# Binder edits at the surface of a Thermogladius DUF721 protein

The starting design is a 92-residue helical minibinder that sits against a largely β-strand surface of a DUF721 domain-containing protein from Thermogladius. All structures and binding changes here are computed, not measured.

Target sequence: MAYIPRGVHPRVFNNMIRDLRGRGLWAERHSYSMRVMYEGRFVASLHFYPGYNIVEVRLYAESPQLNEKLKSLINGVIAQYLPEYRVDVKVIR

Starting binder: SLFAALRAFNNLKAVGYAALARHPDPESQAVILEALDFAFRAEDAFRGGRRTLPDFDVDALERPRGMTRRQFRRFERRLRRRREDVRRRVAQ

Predicted structure:
């Protein structure tokens, strides 16, 4: 069996998703990634590296103002539920 | 290494996610999600101990109306490149 590093407990992911949804950010997890919808549009993806405590956040909104809001909200949720994680944010054009 | 494999899966998913952002029409979303489904299934199989990828035929994808032929060929080329990277990392 392949070595699986210490992962994130599913309840932690579920709590993060609930929090994001309460902020109007519809999140859905697939394996070690999340996709995030806002007002019917795909706006962000989160890419986790379990066991390495890194998450890459990719922001896709066309509005720079929306991307700054997304960065702030997503960072805050990650800091609350996964405070040990390093967050690398990239805006994708 | 395990990190390299995780990065390869995340890079493959990133191709699909970038395309979802660029092509919001439902037909494009459906084709792109088909490709993302492969990435999700492949990563799940890897977590389950598999060292080979599930079947996925990029050439069988049909170009949606919301993508030009050039955009679709680029999408397919990026998918193939990242799928090959994942295949190599999973085999290690």
């Amino acid at each position: 069996m392949a070595y699986i590093p210490r992962g994130v407990h599913p309840r932690v992911f579920n709590n993060m998703i609930r929090d994001l949804r309460g902020r109007g950010l519809w999140a859905e997890r697939h394996s070690y990634s999340m996709r995030v919808m806002y007002e019917g549009r795909f706006v962000a993806s989160l890419h986790f590296y379990p066991g390495y405590n890194i998450v890459e956040v990719r922001l896709y909104a066309e509005s720079p103002q929306l991307n700054e809001k997304l960065k702030s909200l997503i960072n805050g949720v990650i800091a609350q539920y996964l405070p040990e994680y390093r967050v690398d944010v990239k805006v994708i054009r | 290494s395990l990190f390299a494999a995780l990065r390869a899966f995340n890079n493959l998913k990133a191709v699909g996610y970038a395309a979802l952002a660029r092509h919001p029409d439902p037909e494009s979303q459906a084709v792109i999600l088909e490709a993302l489904d492969f990435a999700f299934r492949a990563e799940d199989a890897f977590r389950g101990g598999r060292r080979t990828l599930p079947d996925f035929d990029v050439d069988a994808l049909e170009r949606p109306r919301g993508m030009t032929r050039r955009q679709f060929r680029r999408f397919e080329r990026r998918l193939r490149r990242r799928r090959e990277d994942v295949r190599r990392r999973v085999a290690q």

Binder helix 1 makes most of the contacts. Its Phe3, Leu6 and Arg7 gather around target Tyr49, Asn10 and Lys13 hydrogen-bond to target His47 and Ser33 respectively, and Tyr17, Leu20 and Ala21 meet target Phe42. From binder helix 2, Phe40, Glu43, Asp44 and Arg47 face the target segment from His30 to Tyr32.

Each mutant is built on, and compared with, the baseline, meaning the best design so far. All edits are in the binder.

## 1. Leu2Ile and Leu6Arg

With Leu2Ile and Leu6Arg, the mutant is predicted to be a far poorer binder than the baseline. At the start of helix 1, Leu2 rests on target Pro5, whereas Ile2 only grazes target Tyr3. Arg6 keeps leucine's contacts with target Tyr32 and Tyr49, and the backbone hydrogen bond from binder Phe3 to target Tyr52 disappears. A charge may suit this aromatic patch poorly, but the edits cannot be separated.

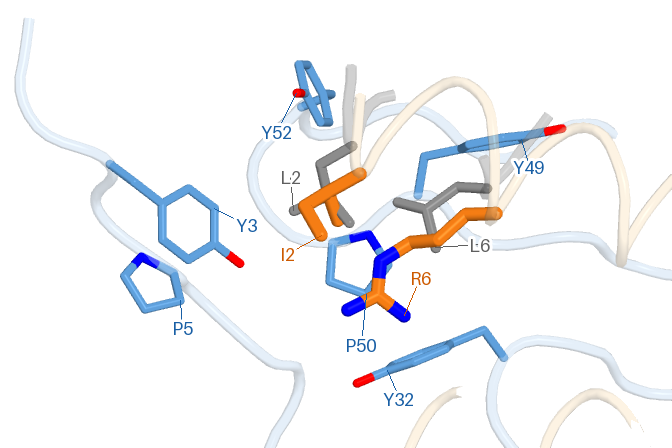
Leu2Ile and Leu6Arg near target Tyr3, Pro5, Tyr32 and Tyr49, with old side chains gray, new ones orange and target residues blue. The close-ups each come from a single predicted structure, whose polar contacts are dashed; the description keeps to bonds found in a majority of the models.

## 2. Ala21Ser

Ala21Ser appears inconsequential for predicted binding. Late in helix 1, serine preserves alanine's contacts with target Phe42 and Tyr60 and adds a hydrogen bond to the Tyr60 backbone. That bond may only repay the cost of taking a hydroxyl out of water. The baseline stands.

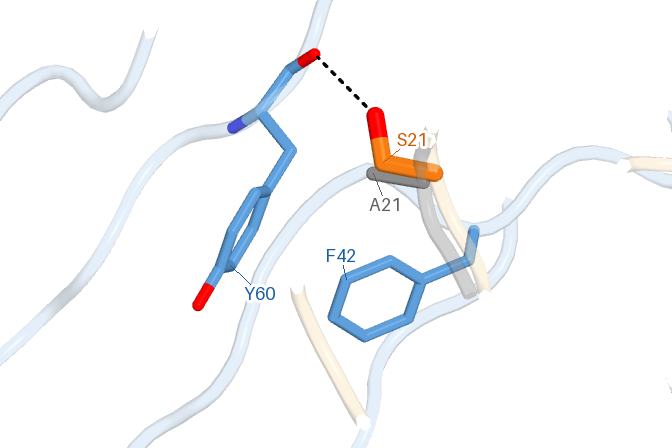
Ala21Ser beside target Phe42 and Tyr60.

## 3. Leu33Tyr

With Leu33Tyr in place, the target is modelled to be engaged about as well as by the baseline. Leu33, in helix 2, hardly reaches target Arg35, while the longer tyrosine lies against it and forms a hydrogen bond. The added contact brings no clear benefit, and leucine stays.

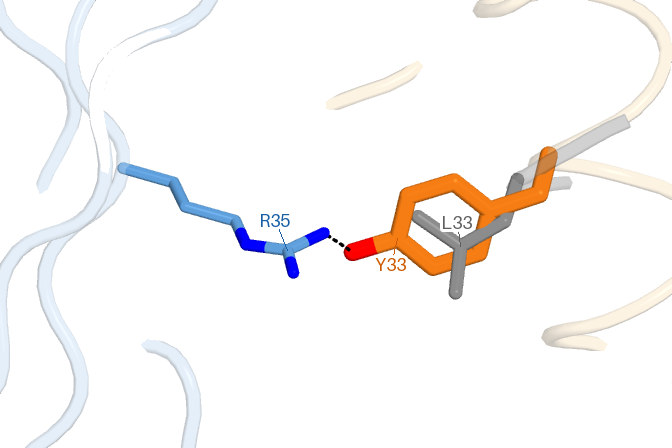
Leu33Tyr beside target Arg35.

## 4. Tyr17Trp and Arg47Asp

Introducing Tyr17Trp and Arg47Asp gives a decline in predicted binding. Trp17 retains contacts with target Arg35, Phe42, Ser45 and Tyr60, but loses tyrosine's hydrogen bond to Ser33 and its contact with His47. In helix 2, Asp47 still touches target Tyr32 and hydrogen-bonds to it instead of Ser31. The missing tyrosine hydroxyl or the charge reversal could be responsible.

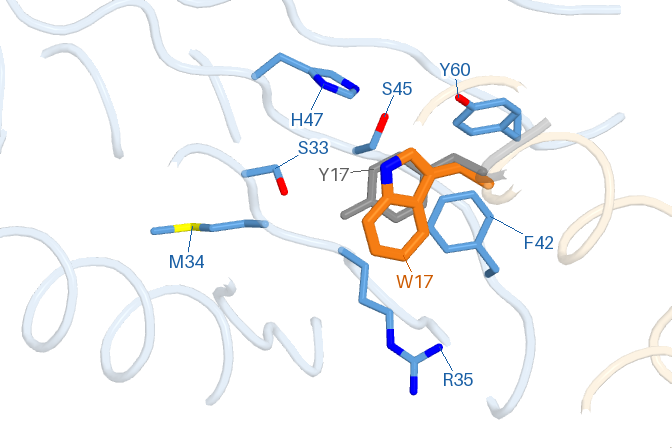
Tyr17Trp among target Ser33, Arg35, Phe42, Ser45, His47 and Tyr60.

## 5. Leu6Gln and Leu20Asn

Leu6Gln and Leu20Asn yield what is expected to be a much poorer binder. Gln6 leaves target Tyr32 and lies against Tyr49 and Pro50, while Asn20 remains on target Phe42. Binder Asn10 loses its hydrogen bond to target His47, and binder Tyr17 its contact with target Arg35. Both edits put polar amides against aromatic rings. Together with mutant 1, this suggests that position 6 prefers a hydrophobic residue, although it is never changed alone.

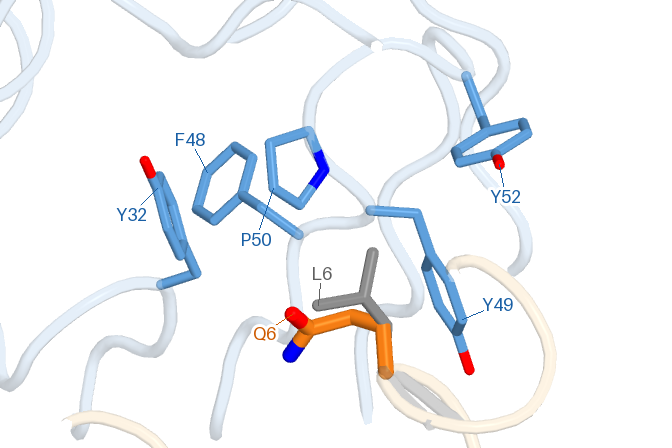
Leu6Gln near target Tyr32, Tyr49 and Pro50.

## 6. Ala21Ile and Phe40Gln

Ala21Ile with Phe40Gln appears strongly detrimental to computed binding. Ile21 keeps contact with target Phe42 and Tyr60, and Gln40 stays on target His30 while adding a hydrogen bond to the Ser31 backbone. However, binder Tyr17 parts from target Phe42, and binder Pro24 from target Arg41. The branched isoleucine may wedge this end of helix 1 away, though a polar residue at position 40 could also contribute.

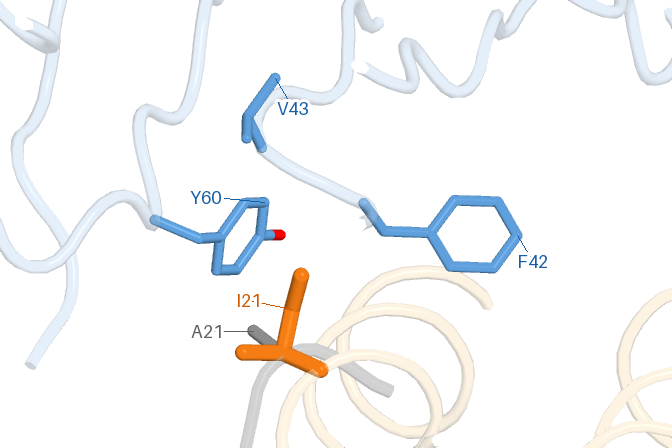
Ala21Ile beside target Phe42, Val43 and Tyr60.

## 7. Asn10Phe

With Asn10Phe in place, predicted engagement of the target is about the same as for the baseline. The ring gives up the hydrogen bond to target His47 but lies across His47, Glu56 and Arg58. Binder Leu2 and Tyr17 lose their respective contacts with target Pro5 and Arg35. Gains and losses plausibly cancel, and asparagine stays.

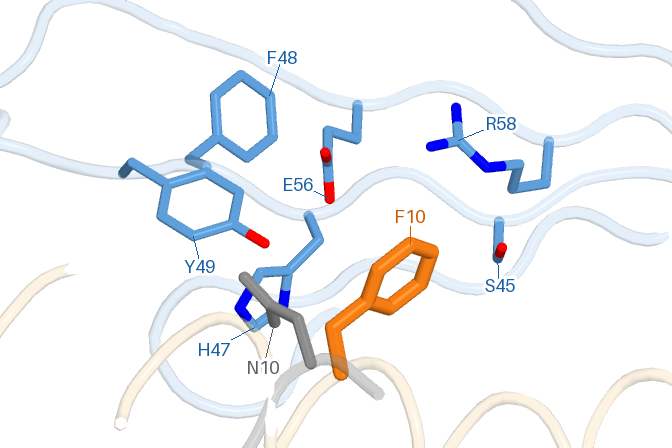
Asn10Phe near target His47, Glu56 and Arg58.

## 8. Lys13Tyr and Pro24Arg

Introducing Lys13Tyr and Pro24Arg lowers predicted binding. Tyr13 touches target Ser33 and His47 but lacks lysine's hydrogen bond to Ser33. In the loop after helix 1, Arg24 forms a salt bridge with target Glu62, yet also brings its positive charge close to target Arg41, where proline made an uncharged contact. Repulsion is one possible cause, though neither edit is isolated.

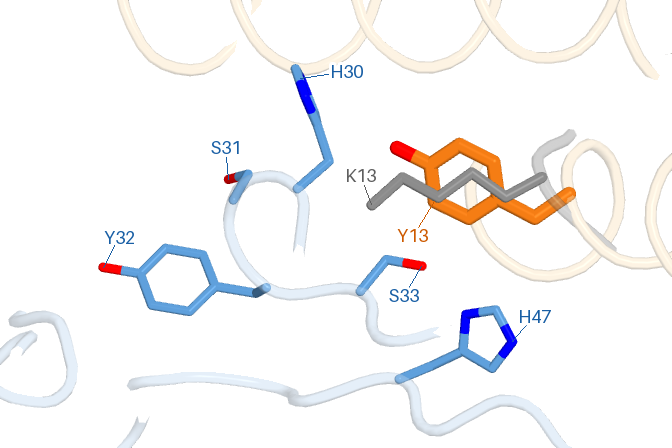
Lys13Tyr near target Ser33 and His47.

## 9. Arg7Glu and Asn10Phe

With Arg7Glu and Asn10Phe, the mutant is predicted to be on par with the baseline. Glu7 retains little of arginine's contact with target Tyr49. Phe10 now lies against target Tyr32, His47, Phe48 and Tyr49, and binder Tyr17 again loses target Arg35. Since Asn10Phe alone is also neutral, the charge at position 7 seems to matter little here.

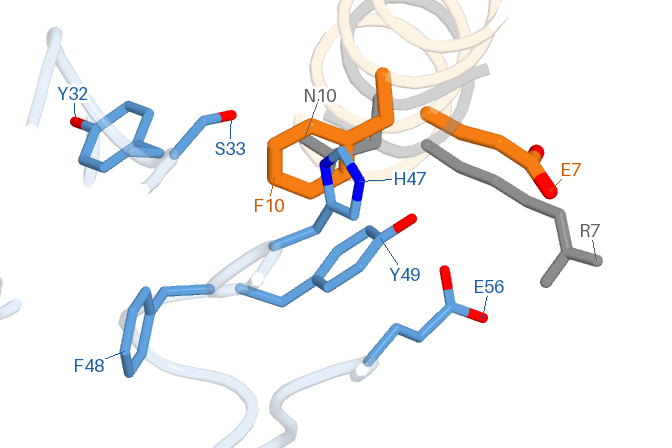
Arg7Glu and Asn10Phe near target Tyr32, His47, Phe48 and Tyr49.

## 10. Lys13Trp and Glu43Asp

Lys13Trp with Glu43Asp appears to leave modelled binding essentially unchanged. Like tyrosine, Trp13 trades the hydrogen bond to target Ser33 for contact with both Ser33 and His47. The shorter Asp43 keeps its hydrogen bond to target Ser31 but no longer lies against it. Tolerance of a large ring at position 13 points toward Pro24Arg as the problem in mutant 8. Neither edit is kept.

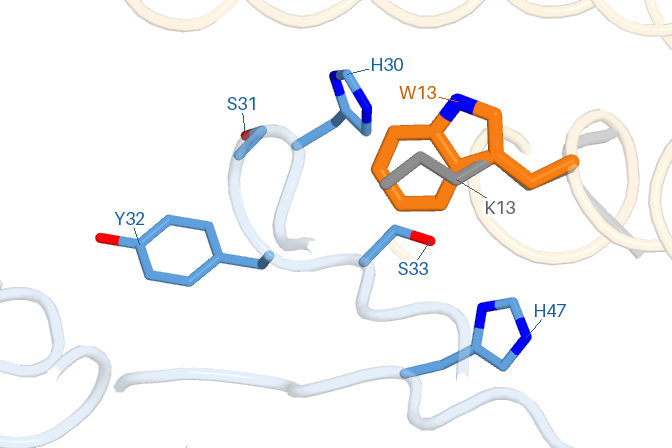
Lys13Trp near target Ser33 and His47.

## 11. Ala14Asp and Leu20Gly

With Ala14Asp and Leu20Gly in place, the target is predicted to be engaged better than by the baseline. Ala14, midway along helix 1, only brushes target Arg58 and Tyr60, whereas Asp14 hydrogen-bonds to target Ser45, His47 and Tyr60. Gly20 gives up most of leucine's contact with target Phe42. Binder Phe3 gains target Ile54 but loses its bond to Tyr52; binder Ala18 gains target Tyr60; and binder Tyr17 leaves target His47.

A carboxylate suits this cluster of hydrogen-bond donors, and glycine may let the helix settle closer, but their shares are unresolved. Both edits enter the baseline.

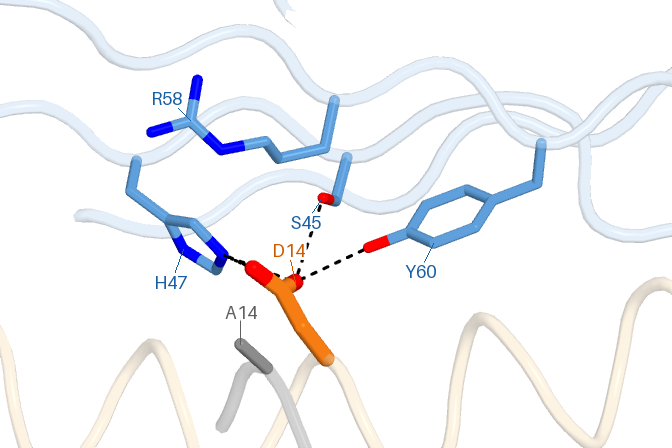
Ala14Asp among target Ser45, His47, Arg58 and Tyr60.

## 12. Phe40Leu and Asp44Asn

Introducing Phe40Leu and Asp44Asn produces a steep decline in predicted binding. In the current baseline, Phe40 rests on target His30 and Asp44 hydrogen-bonds to it. Leu40 scarcely reaches the histidine, and Asn44 has no stable partner. The binder shifts on the target, and its Lys13 loses contact with target His47. Together, the edits seem to loosen the hold of helix 2.

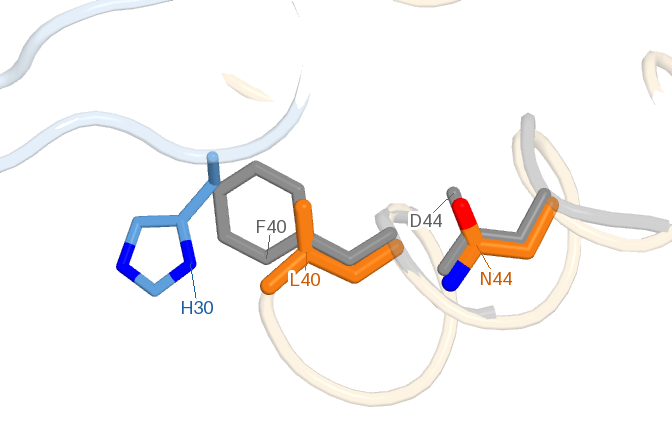
Phe40Leu and Asp44Asn near target His30.

## 13. Leu2Arg and Ala21Ser

Leu2Arg and Ala21Ser give what is expected to be a better binder, and both are carried forward. Position 2 only skims target Tyr52, before and after. Ser21 keeps its backbone hydrogen bond to target Arg41 and replaces alanine's nonpolar contacts with hydrogen bonds to the backbones of target Phe42 and Tyr60. Binder Asp14 also gains contact with target Arg58. Serine was neutral in mutant 2, so the gain may reflect the altered surroundings, including Gly20, or an effect of Arg2 that the contacts do not explain.

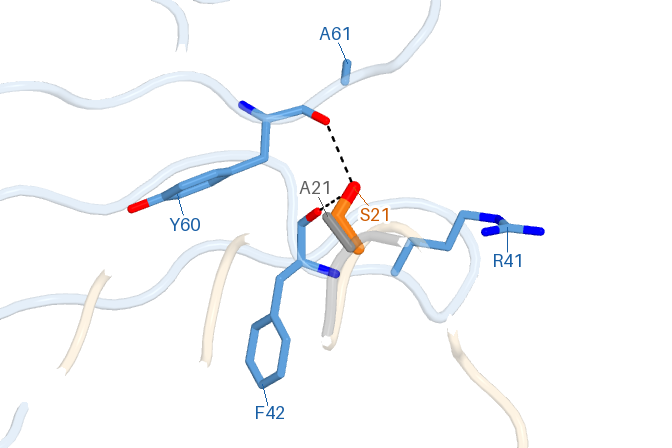
Ala21Ser near target Arg41, Phe42 and Tyr60.

## 14. Pro24Arg and Arg89Ala

Pro24Arg with Arg89Ala appears detrimental to predicted binding. Arg24 again approaches target Arg41, now without a salt bridge, while position 89 in helix 3 has no lasting target contact in either form. Binder Phe3 loses target Ile54, and binder Asp44 its bond to target His30. The echo of mutant 8 implicates Arg24, perhaps through repulsion or the loss of proline's rigidity.

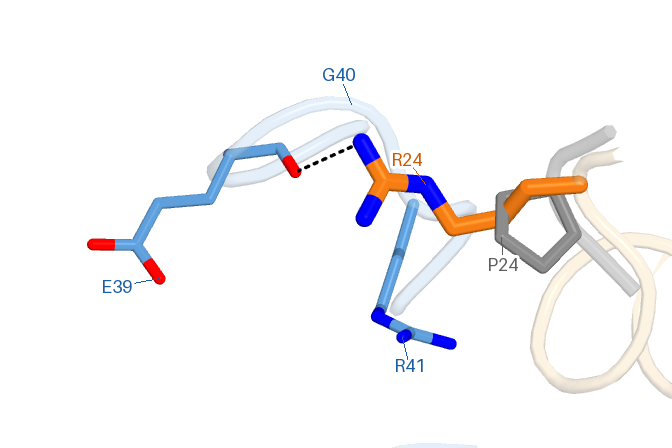
Pro24Arg near target Glu39, Gly40 and Arg41.

## 15. Phe40Leu

With Phe40Leu alone, the target is modelled to be engaged better than by the baseline, and the edit is kept. Leucine maintains the contact with target His30. The larger changes are in helix 1: Asn11 hydrogen-bonds to target Arg58, and Asp14 forms a salt bridge with Arg58 and touches target Ile92. Binder Phe3, Leu6 and Asn10 lose interactions with target Ile54, Tyr49 and Ser33, respectively.

The smaller side chain may let the binder reseat toward Arg58. The result also implicates Asp44Asn in mutant 12, although the baseline has changed since then.

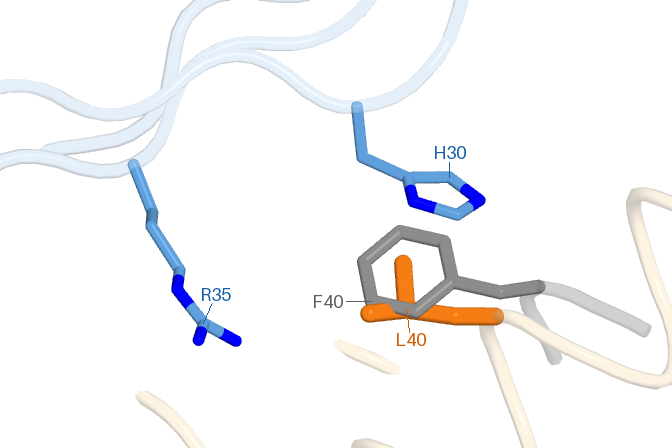
Phe40Leu near target His30 and Arg35.

## 16. Arg7Ile

Introducing Arg7Ile gives no appreciable shift in predicted binding. Arg7 now forms a salt bridge with target Glu56 but also sits near the like-charged target Arg58. Isoleucine removes both interactions and leans on target Tyr49, a plausibly even exchange. Binder Asn10 gains a backbone hydrogen bond to target Arg58, while binder Arg47 loses target Tyr32. Arginine stays.

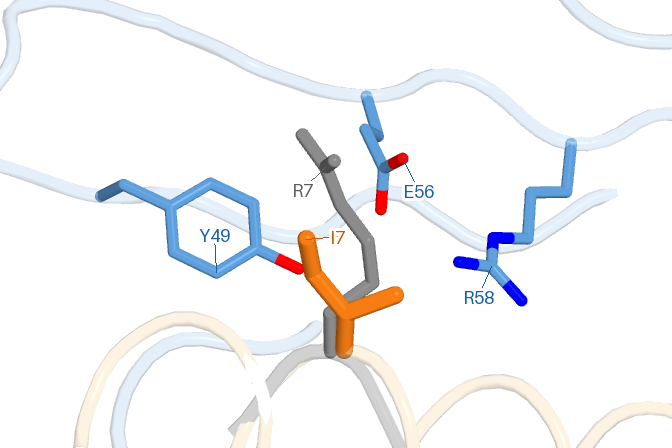
Arg7Ile near target Tyr49, Glu56 and Arg58.

## The final design

The best design is mutant 15, carrying Leu2Arg, Ala14Asp, Leu20Gly, Ala21Ser and Phe40Leu. It is predicted to bind far better than the start, and its interface is modelled with confidence.

Final binder: SRFAALRAFNNLKDVGYAAGSRHPDPESQAVILEALDFALRAEDAFRGGRRTLPDFDVDALERPRGMTRRQFRRFERRLRRRREDVRRRVAQ

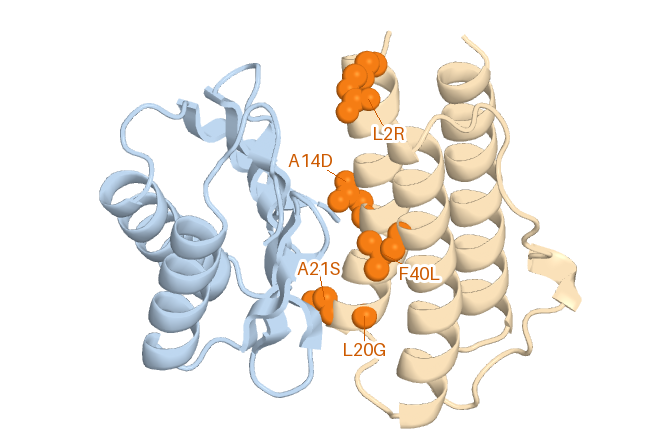
The whole final complex, with the target pale blue, the binder pale orange and side chains that differ from the start as orange spheres.

## What the predictions favor

Along helix 1, the predictions favor an acidic residue at position 14, facing target Arg58 and Tyr60, supported by Asn11. Tyr17 spreads its ring across target Arg35, Phe42, Ser45 and Tyr60. Small residues suit positions 20 and 21, where glycine and serine hydrogen-bond to the target backbone around Phe42. Phe3 supplies an aromatic contact with target Tyr49 and Tyr52, and Arg22 pairs with target Glu62. On helix 2, Leu40 and Asp44 give target His30 a medium-sized hydrophobic neighbor and a carboxylate partner.

Positions 7, 10, 13 and 33 appear more permissive, and extra contacts there bring no clear predicted gain. The changes to avoid, all inferred from paired edits, are a polar or charged residue at 6, a bulky one at 21, arginine at 24 beside target Arg41, and loss of the acid at 44.